User: What chemical problem does this site on the YbaB/EbfC family DNA-binding protein from Nocardia pose for a minibinder?

Target: MSIHPDVQAALDSARELRHRIADMRERIDDVRARRPSPGGTVIPEVDAMGRLTSLYLSPGTVDRFTSAELATEIMAAIRESTQDAARQYQAIMETVITEHAEPDGAADGREPAGVPEAVR

Starting binder: MEKLIEKVVGEIREIIKMVKNPKLRNIFYKILKIIEKRLYEMKNVTVKSILYYAEQMKEFMRFLMKKEGEDYEEVIKVFEKLLEKLEKLQ

A model of the two together, with the target as the first chain:
Amino acid sequence: MSIHPDVQAALDSARELRHRIADMRERIDDVRARRPSPGGTVIPEVDAMGRLTSLYLSPGTVDRFTSAELATEIMAAIRESTQDAARQYQAIMETVITEHAEPDGAADGREPAGVPEAVR
Amino acid sequence: MEKLIEKVVGEIREIIKMVKNPKLRNIFYKILKIIEKRLYEMKNVTVKSILYYAEQMKEFMRFLMKKEGEDYEEVIKVFEKLLEKLEKLQ
């Protein structure tokens, strides 16, 4: 059974689209943001989903700082890292949108998946 | 939605009591207070928003307890049960 050329072209286009989506997902899965606190004592790692994937504290930090100081530094560094991850995600999504030359609809790609607006 | 925030924060506070290291407990209480303030300040808080912050709190506790050498497994198991209840509300 031979396949009509128009059907074959449609199958090839669908395969290409799936490949580009897989590439995009791989780039998103590789997003890691690491914004140190101002003193460099706290370095969180955040993925494109807004998940905390790692937390570095320099040696002795827990013992040297008050709980309030450390909580503030940790939460500020996490916020900065989350915003950076969101910027990386947005850049990936903007690349995909411009490659497809679509008229509009780009607004939905401004936030990482799973990250609430307030985290930004 | 304020009632849900109050309930979830209260449950997390009870979980923090299971932490043996008093310095870690104090850090966790302060972070929880910051999270609570952010949730009350949100314009459009949802169950998903609360779940996101609760999961973030869980992972922070895991990382810091592990770093400080405290056994975190029971604390995390109890926390995961809280998260399961929240997920059912979505």

Reply: The binder has to cover a largely nonpolar helix face, including the target's A71, I74, M75 and I78, while accommodating nearby strand and loop backbone and the charges of D63 and R79. All structures and outcomes here are computed predictions, not measurements.

User: What does the binder change L82F do?

Reply: L82, in helix 4, has no lasting contact with the target. The mutant ranks far worse than the start and has no reliable pose. Contacts don't explain this, though the ring may disturb the binder's own packing.

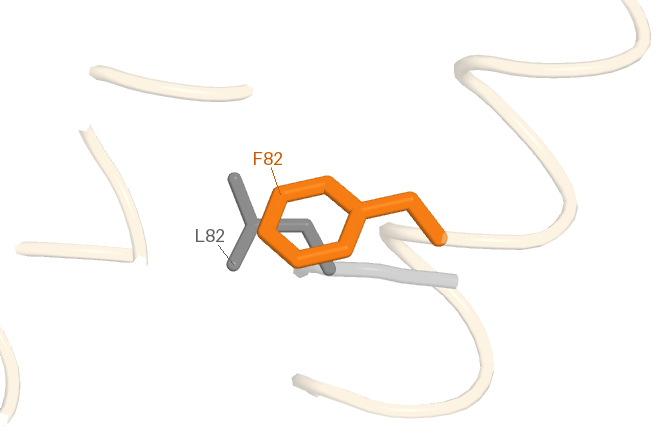
L82F, with no target residue close enough to draw; close-ups show old side chains gray, new ones orange and target residues blue. Each close-up shows one of several predicted models, with close polar atoms joined by dashes; the text follows the consensus of the predictions, so the two can differ.

User: And Q56L?

Reply: Q56, in helix 3, grazes the target's G50, M75 and I78. Predicted binding is much weaker. No dependable pose emerges, so it is unclear why leucine is costly in this background.

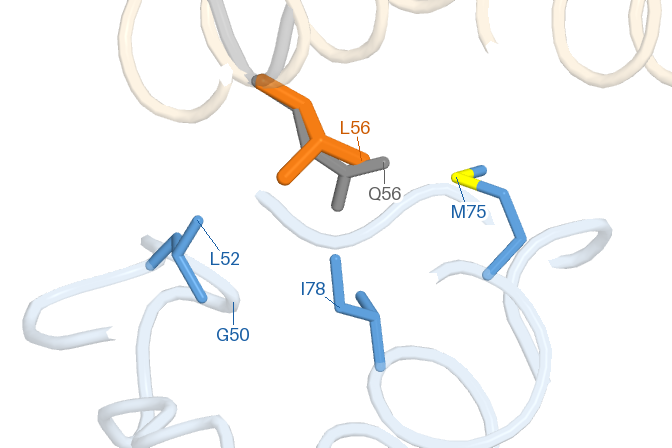
Q56L laid onto the earlier pose, with target G50, L52, M75 and I78.

User: What about I34M+L64Y?

Reply: I34, in helix 2, rests on target A71 and M75, and L64, in helix 3, on target L57. The pair ranks far worse and cannot be placed with confidence. Either replacement might crowd the interface, but their effects can't be separated.

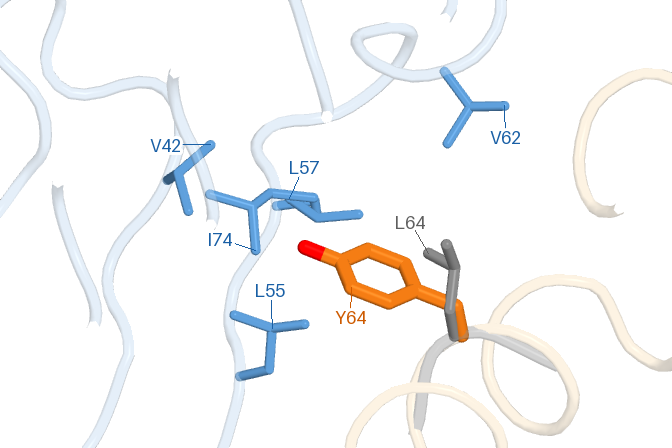
L64Y laid onto the earlier pose, with target V42, L55, L57, V62 and I74.

User: What happens with K30E?

Reply: K30, in helix 2, lies against target S67 and A68. The modelled interaction gets much stronger, and this mutant replaces the start as the working design. E30 keeps those neighbours, while binder R38 gains a hydrogen bond to the target's M75 backbone. S67 and A68 sit near the beginning of a helix, whose partial positive charge plausibly suits glutamate better than lysine.

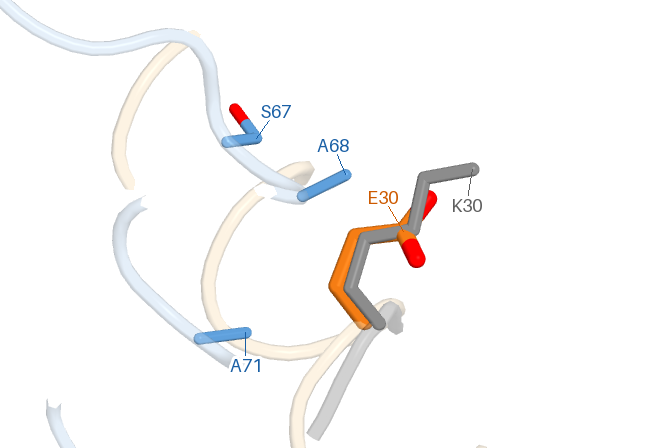
K30E beside target S67, A68 and A71.

User: How does I34V fare?

Reply: I34 spans target A71 and M75. Predicted affinity is far lower with valine. V34 reaches only M75, and binder R38 stops packing against that methionine, although binder Y53 gains packing and a backbone hydrogen bond with target A118. Valine seems too short to bridge the patch.

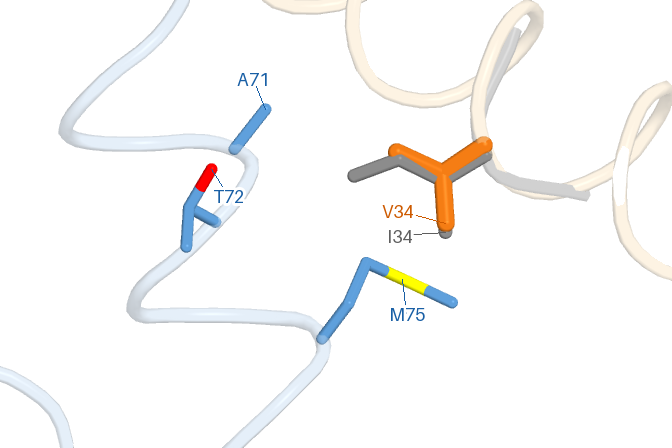
I34V with target A71, T72 and M75.

User: And I27Y?

Reply: I27, in helix 2, sits against target S67 and L70. This mutant ranks far worse than the working design. It has no trustworthy pose, perhaps because the ring is too bulky for that space.

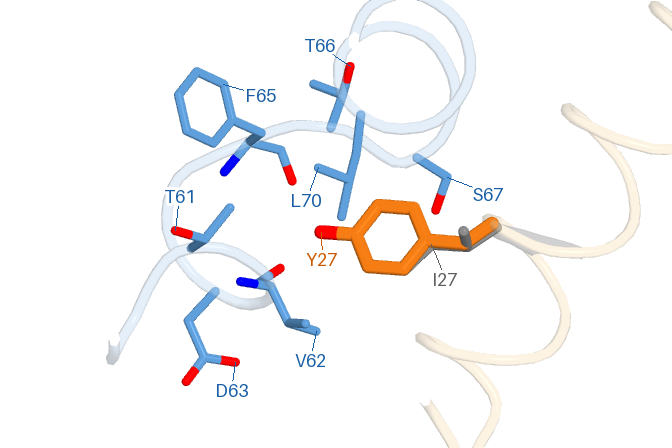
I27Y laid onto the earlier pose, with target residues including V62, F65, S67 and L70.

User: What does I34K+I35V do?

Reply: Both helix 2 isoleucines touch target M75, and I34 also meets A71. Predicted binding is far weaker. K34 keeps both partners, but V35 has no steady contact. Binder R38 loses its hold on M75 and binder E59 leaves target L52, despite new contacts from binder K23 and Q56. A charge on this nonpolar patch may be costly, though the pair alone can't establish that.

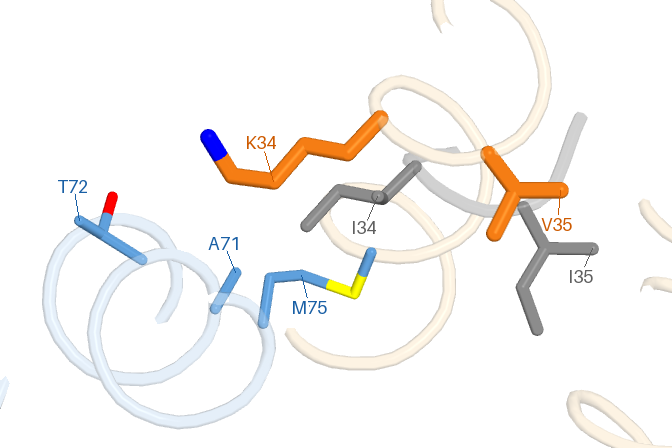
I34K+I35V with target A71, T72 and M75.

User: And N26D+F60I?

Reply: N26, in helix 2, brushes target S67, while F60, in helix 3, contacts target L52, I74, M75 and I78. The mutant ranks better, so both changes join K30E in the working design. D26 still only brushes S67, I60 keeps just I78, and binder K23 stops packing against target V62. Aspartate might suit the nearby helix start, or isoleucine might ease crowding, but neither can be credited alone.

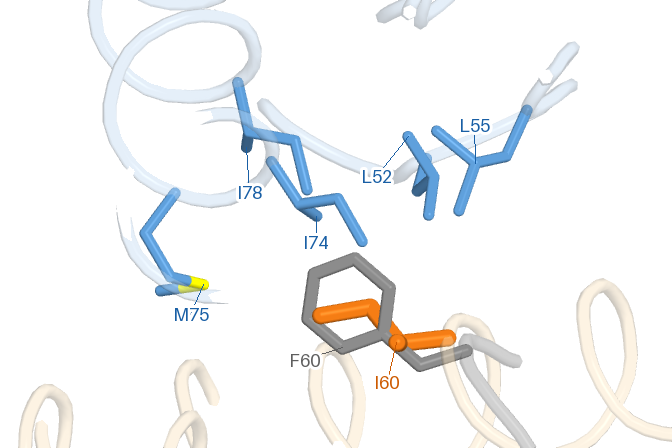
F60I among target L52, L55, I74, M75 and I78.

User: What about F63N?

Reply: F63, in helix 3, lies along target L52 through L55. Predicted affinity is about the same, so F63 stays. N63 touches L55 and hydrogen-bonds to its backbone, and binder I60 also reaches L55, possibly offsetting the lost ring.

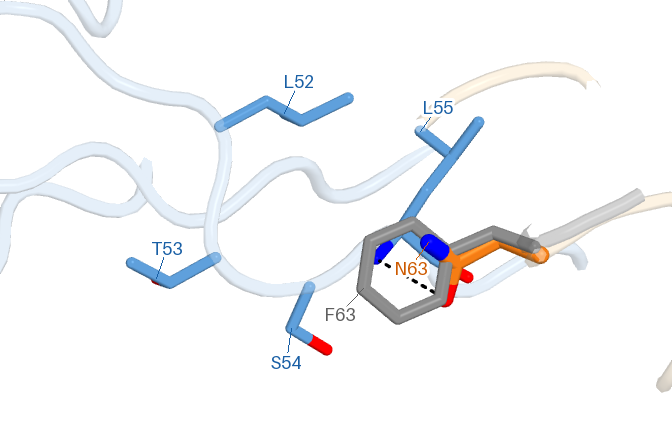
F63N beside target L52, T53, S54 and L55.

User: How does R38Y compare?

Reply: R38, in helix 2, touches target M75 and bonds to its backbone, but lies near the target's like-charged R79. The ranking hardly moves, and R38 is kept. Y38 rests on M75 and R79, so relief from repulsion may balance the lost hydrogen bond.

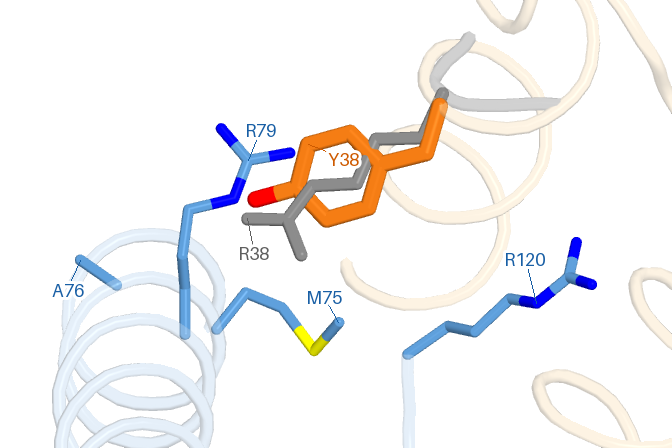
R38Y with target M75, A76, R79 and R120.

User: And Y53H?

Reply: Y53, in helix 3, leans on target V119. The modelled interaction holds roughly steady, and the change is not adopted. H53 has no persistent target contact, suggesting that this loop contact contributes little.

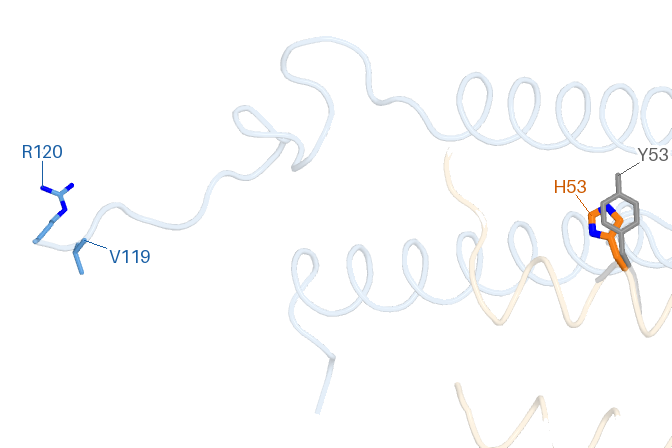
Y53H near target V119 and R120.

User: What does I35V do alone?

Reply: I35 touches target M75. The mutant ranks about level with the working design, which keeps I35. V35 only grazes M75, apparently at little cost. That points toward I34K as the problem in the earlier pair, although the background now differs.

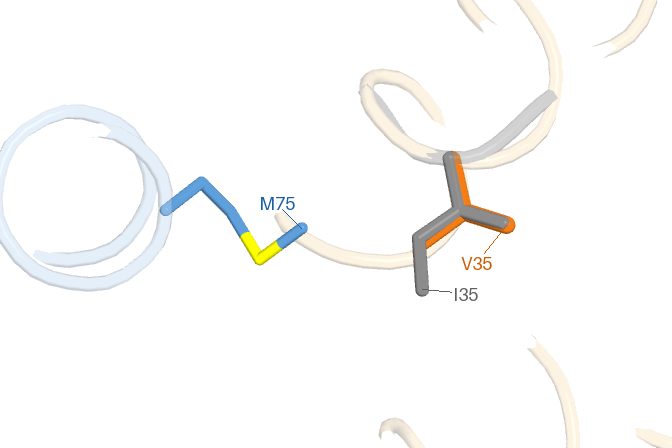
I35V beside target M75.

User: What about F63M?

Reply: F63 covers target L52 through L55. Predicted binding is essentially unchanged, and phenylalanine remains. Methionine covers the same stretch, so an aromatic ring seems unnecessary.

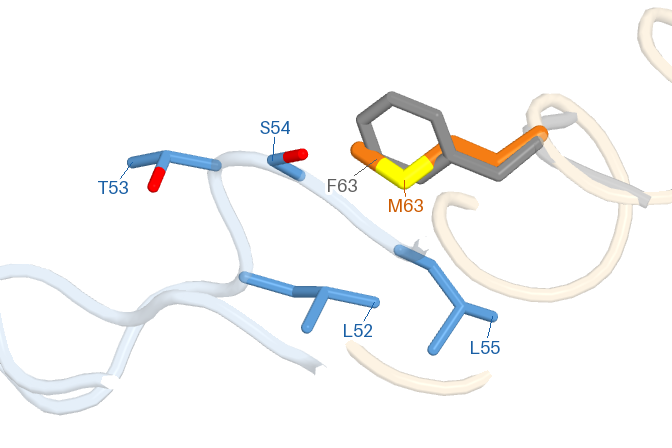
F63M along target L52, T53, S54 and L55.

User: And Y52Q?

Reply: Y52, in helix 3, hydrogen-bonds to the target's G50 backbone and nestles against G50, P116 and V119. Predicted affinity stays similar, and Y52 is retained. Q52 merely skims target G114, P116 and V119. The contacts don't explain why losing so much costs so little.

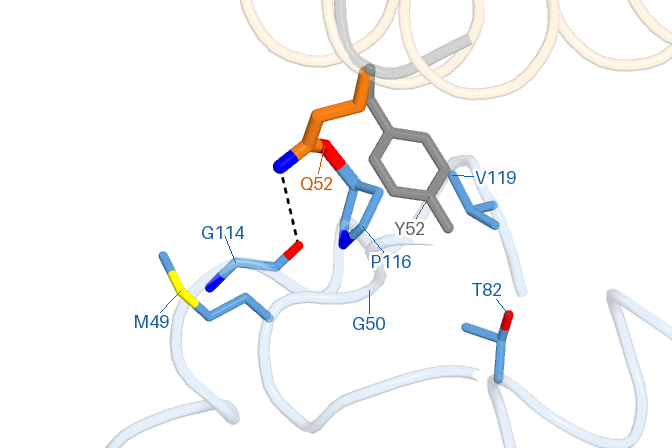
Y52Q with target residues including G50, G114, P116 and V119.

User: How does I31L fare?

Reply: I31, in helix 2, sits on target A71, I74 and M75. The mutant ranks about the same and is not carried forward. Leucine keeps those partners, probably because it is similar in size and equally nonpolar.

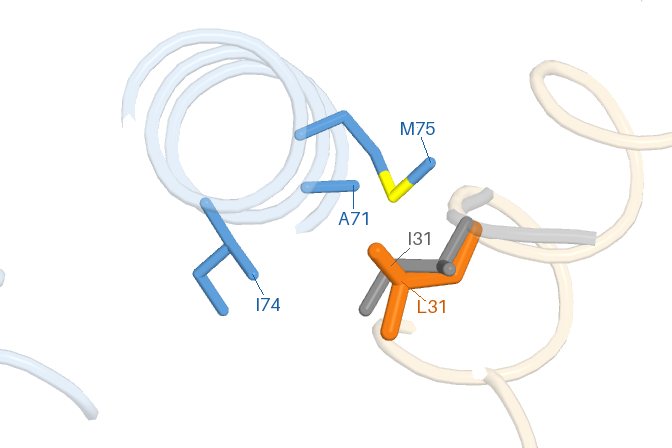
I31L against target A71, I74 and M75.

User: What does Q56L do in the current working design?

Reply: Here Q56 lightly touches target M75 and I78. The modelled interaction is about as strong as before, so Q56 stays. L56 settles against target L52 and I78 with no evident benefit. Since the same change ranks far worse in the starting binder, its effect appears to depend on the rest of the sequence.

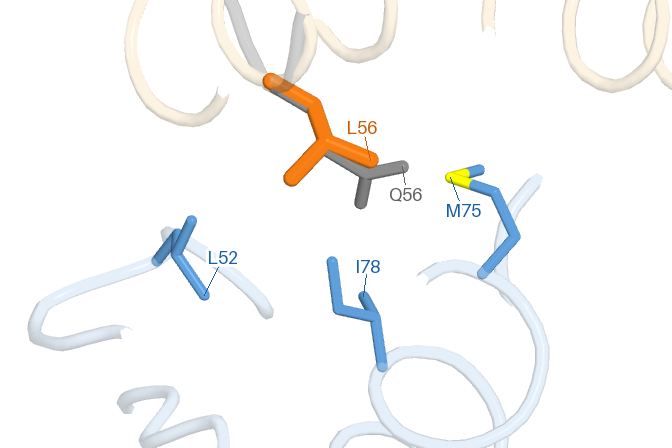
Q56L with target L52, M75 and I78.

User: Which design ranks best overall?

Reply: The one carrying N26D+K30E+F60I, which ranks far better than the start and has a confidently predicted interface.

Its sequence: MEKLIEKVVGEIREIIKMVKNPKLRDIFYEILKIIEKRLYEMKNVTVKSILYYAEQMKEIMRFLMKKEGEDYEEVIKVFEKLLEKLEKLQ

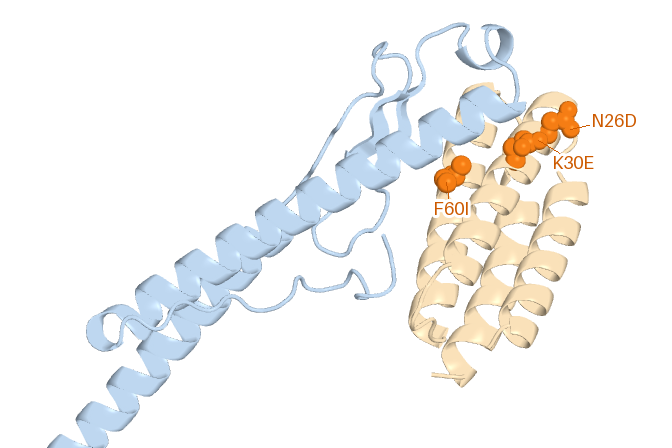
The whole final complex, target pale blue and binder pale orange, with side chains that differ from the start as orange spheres.

User: What does this target want from a binder?

Reply: The predictions favor aliphatic side chains at binder positions 27, 31 and 34, against the target helix from S67 to M75: isoleucine at 27 and 34, and isoleucine or leucine at 31. Near that helix's start, they strongly favor glutamate over lysine at binder position 30. D26 and I60 are supported only as a pair.

Along the target strand, binder position 63 accepts either nonpolar coverage or an amide that bonds to backbone, and positions 35, 38, 52 and 53 each tolerate the substitution tried. The predictions disfavor tyrosine at 27, valine and probably lysine at 34, and, at least in the starting binder, Q56L, I34M+L64Y and L82F.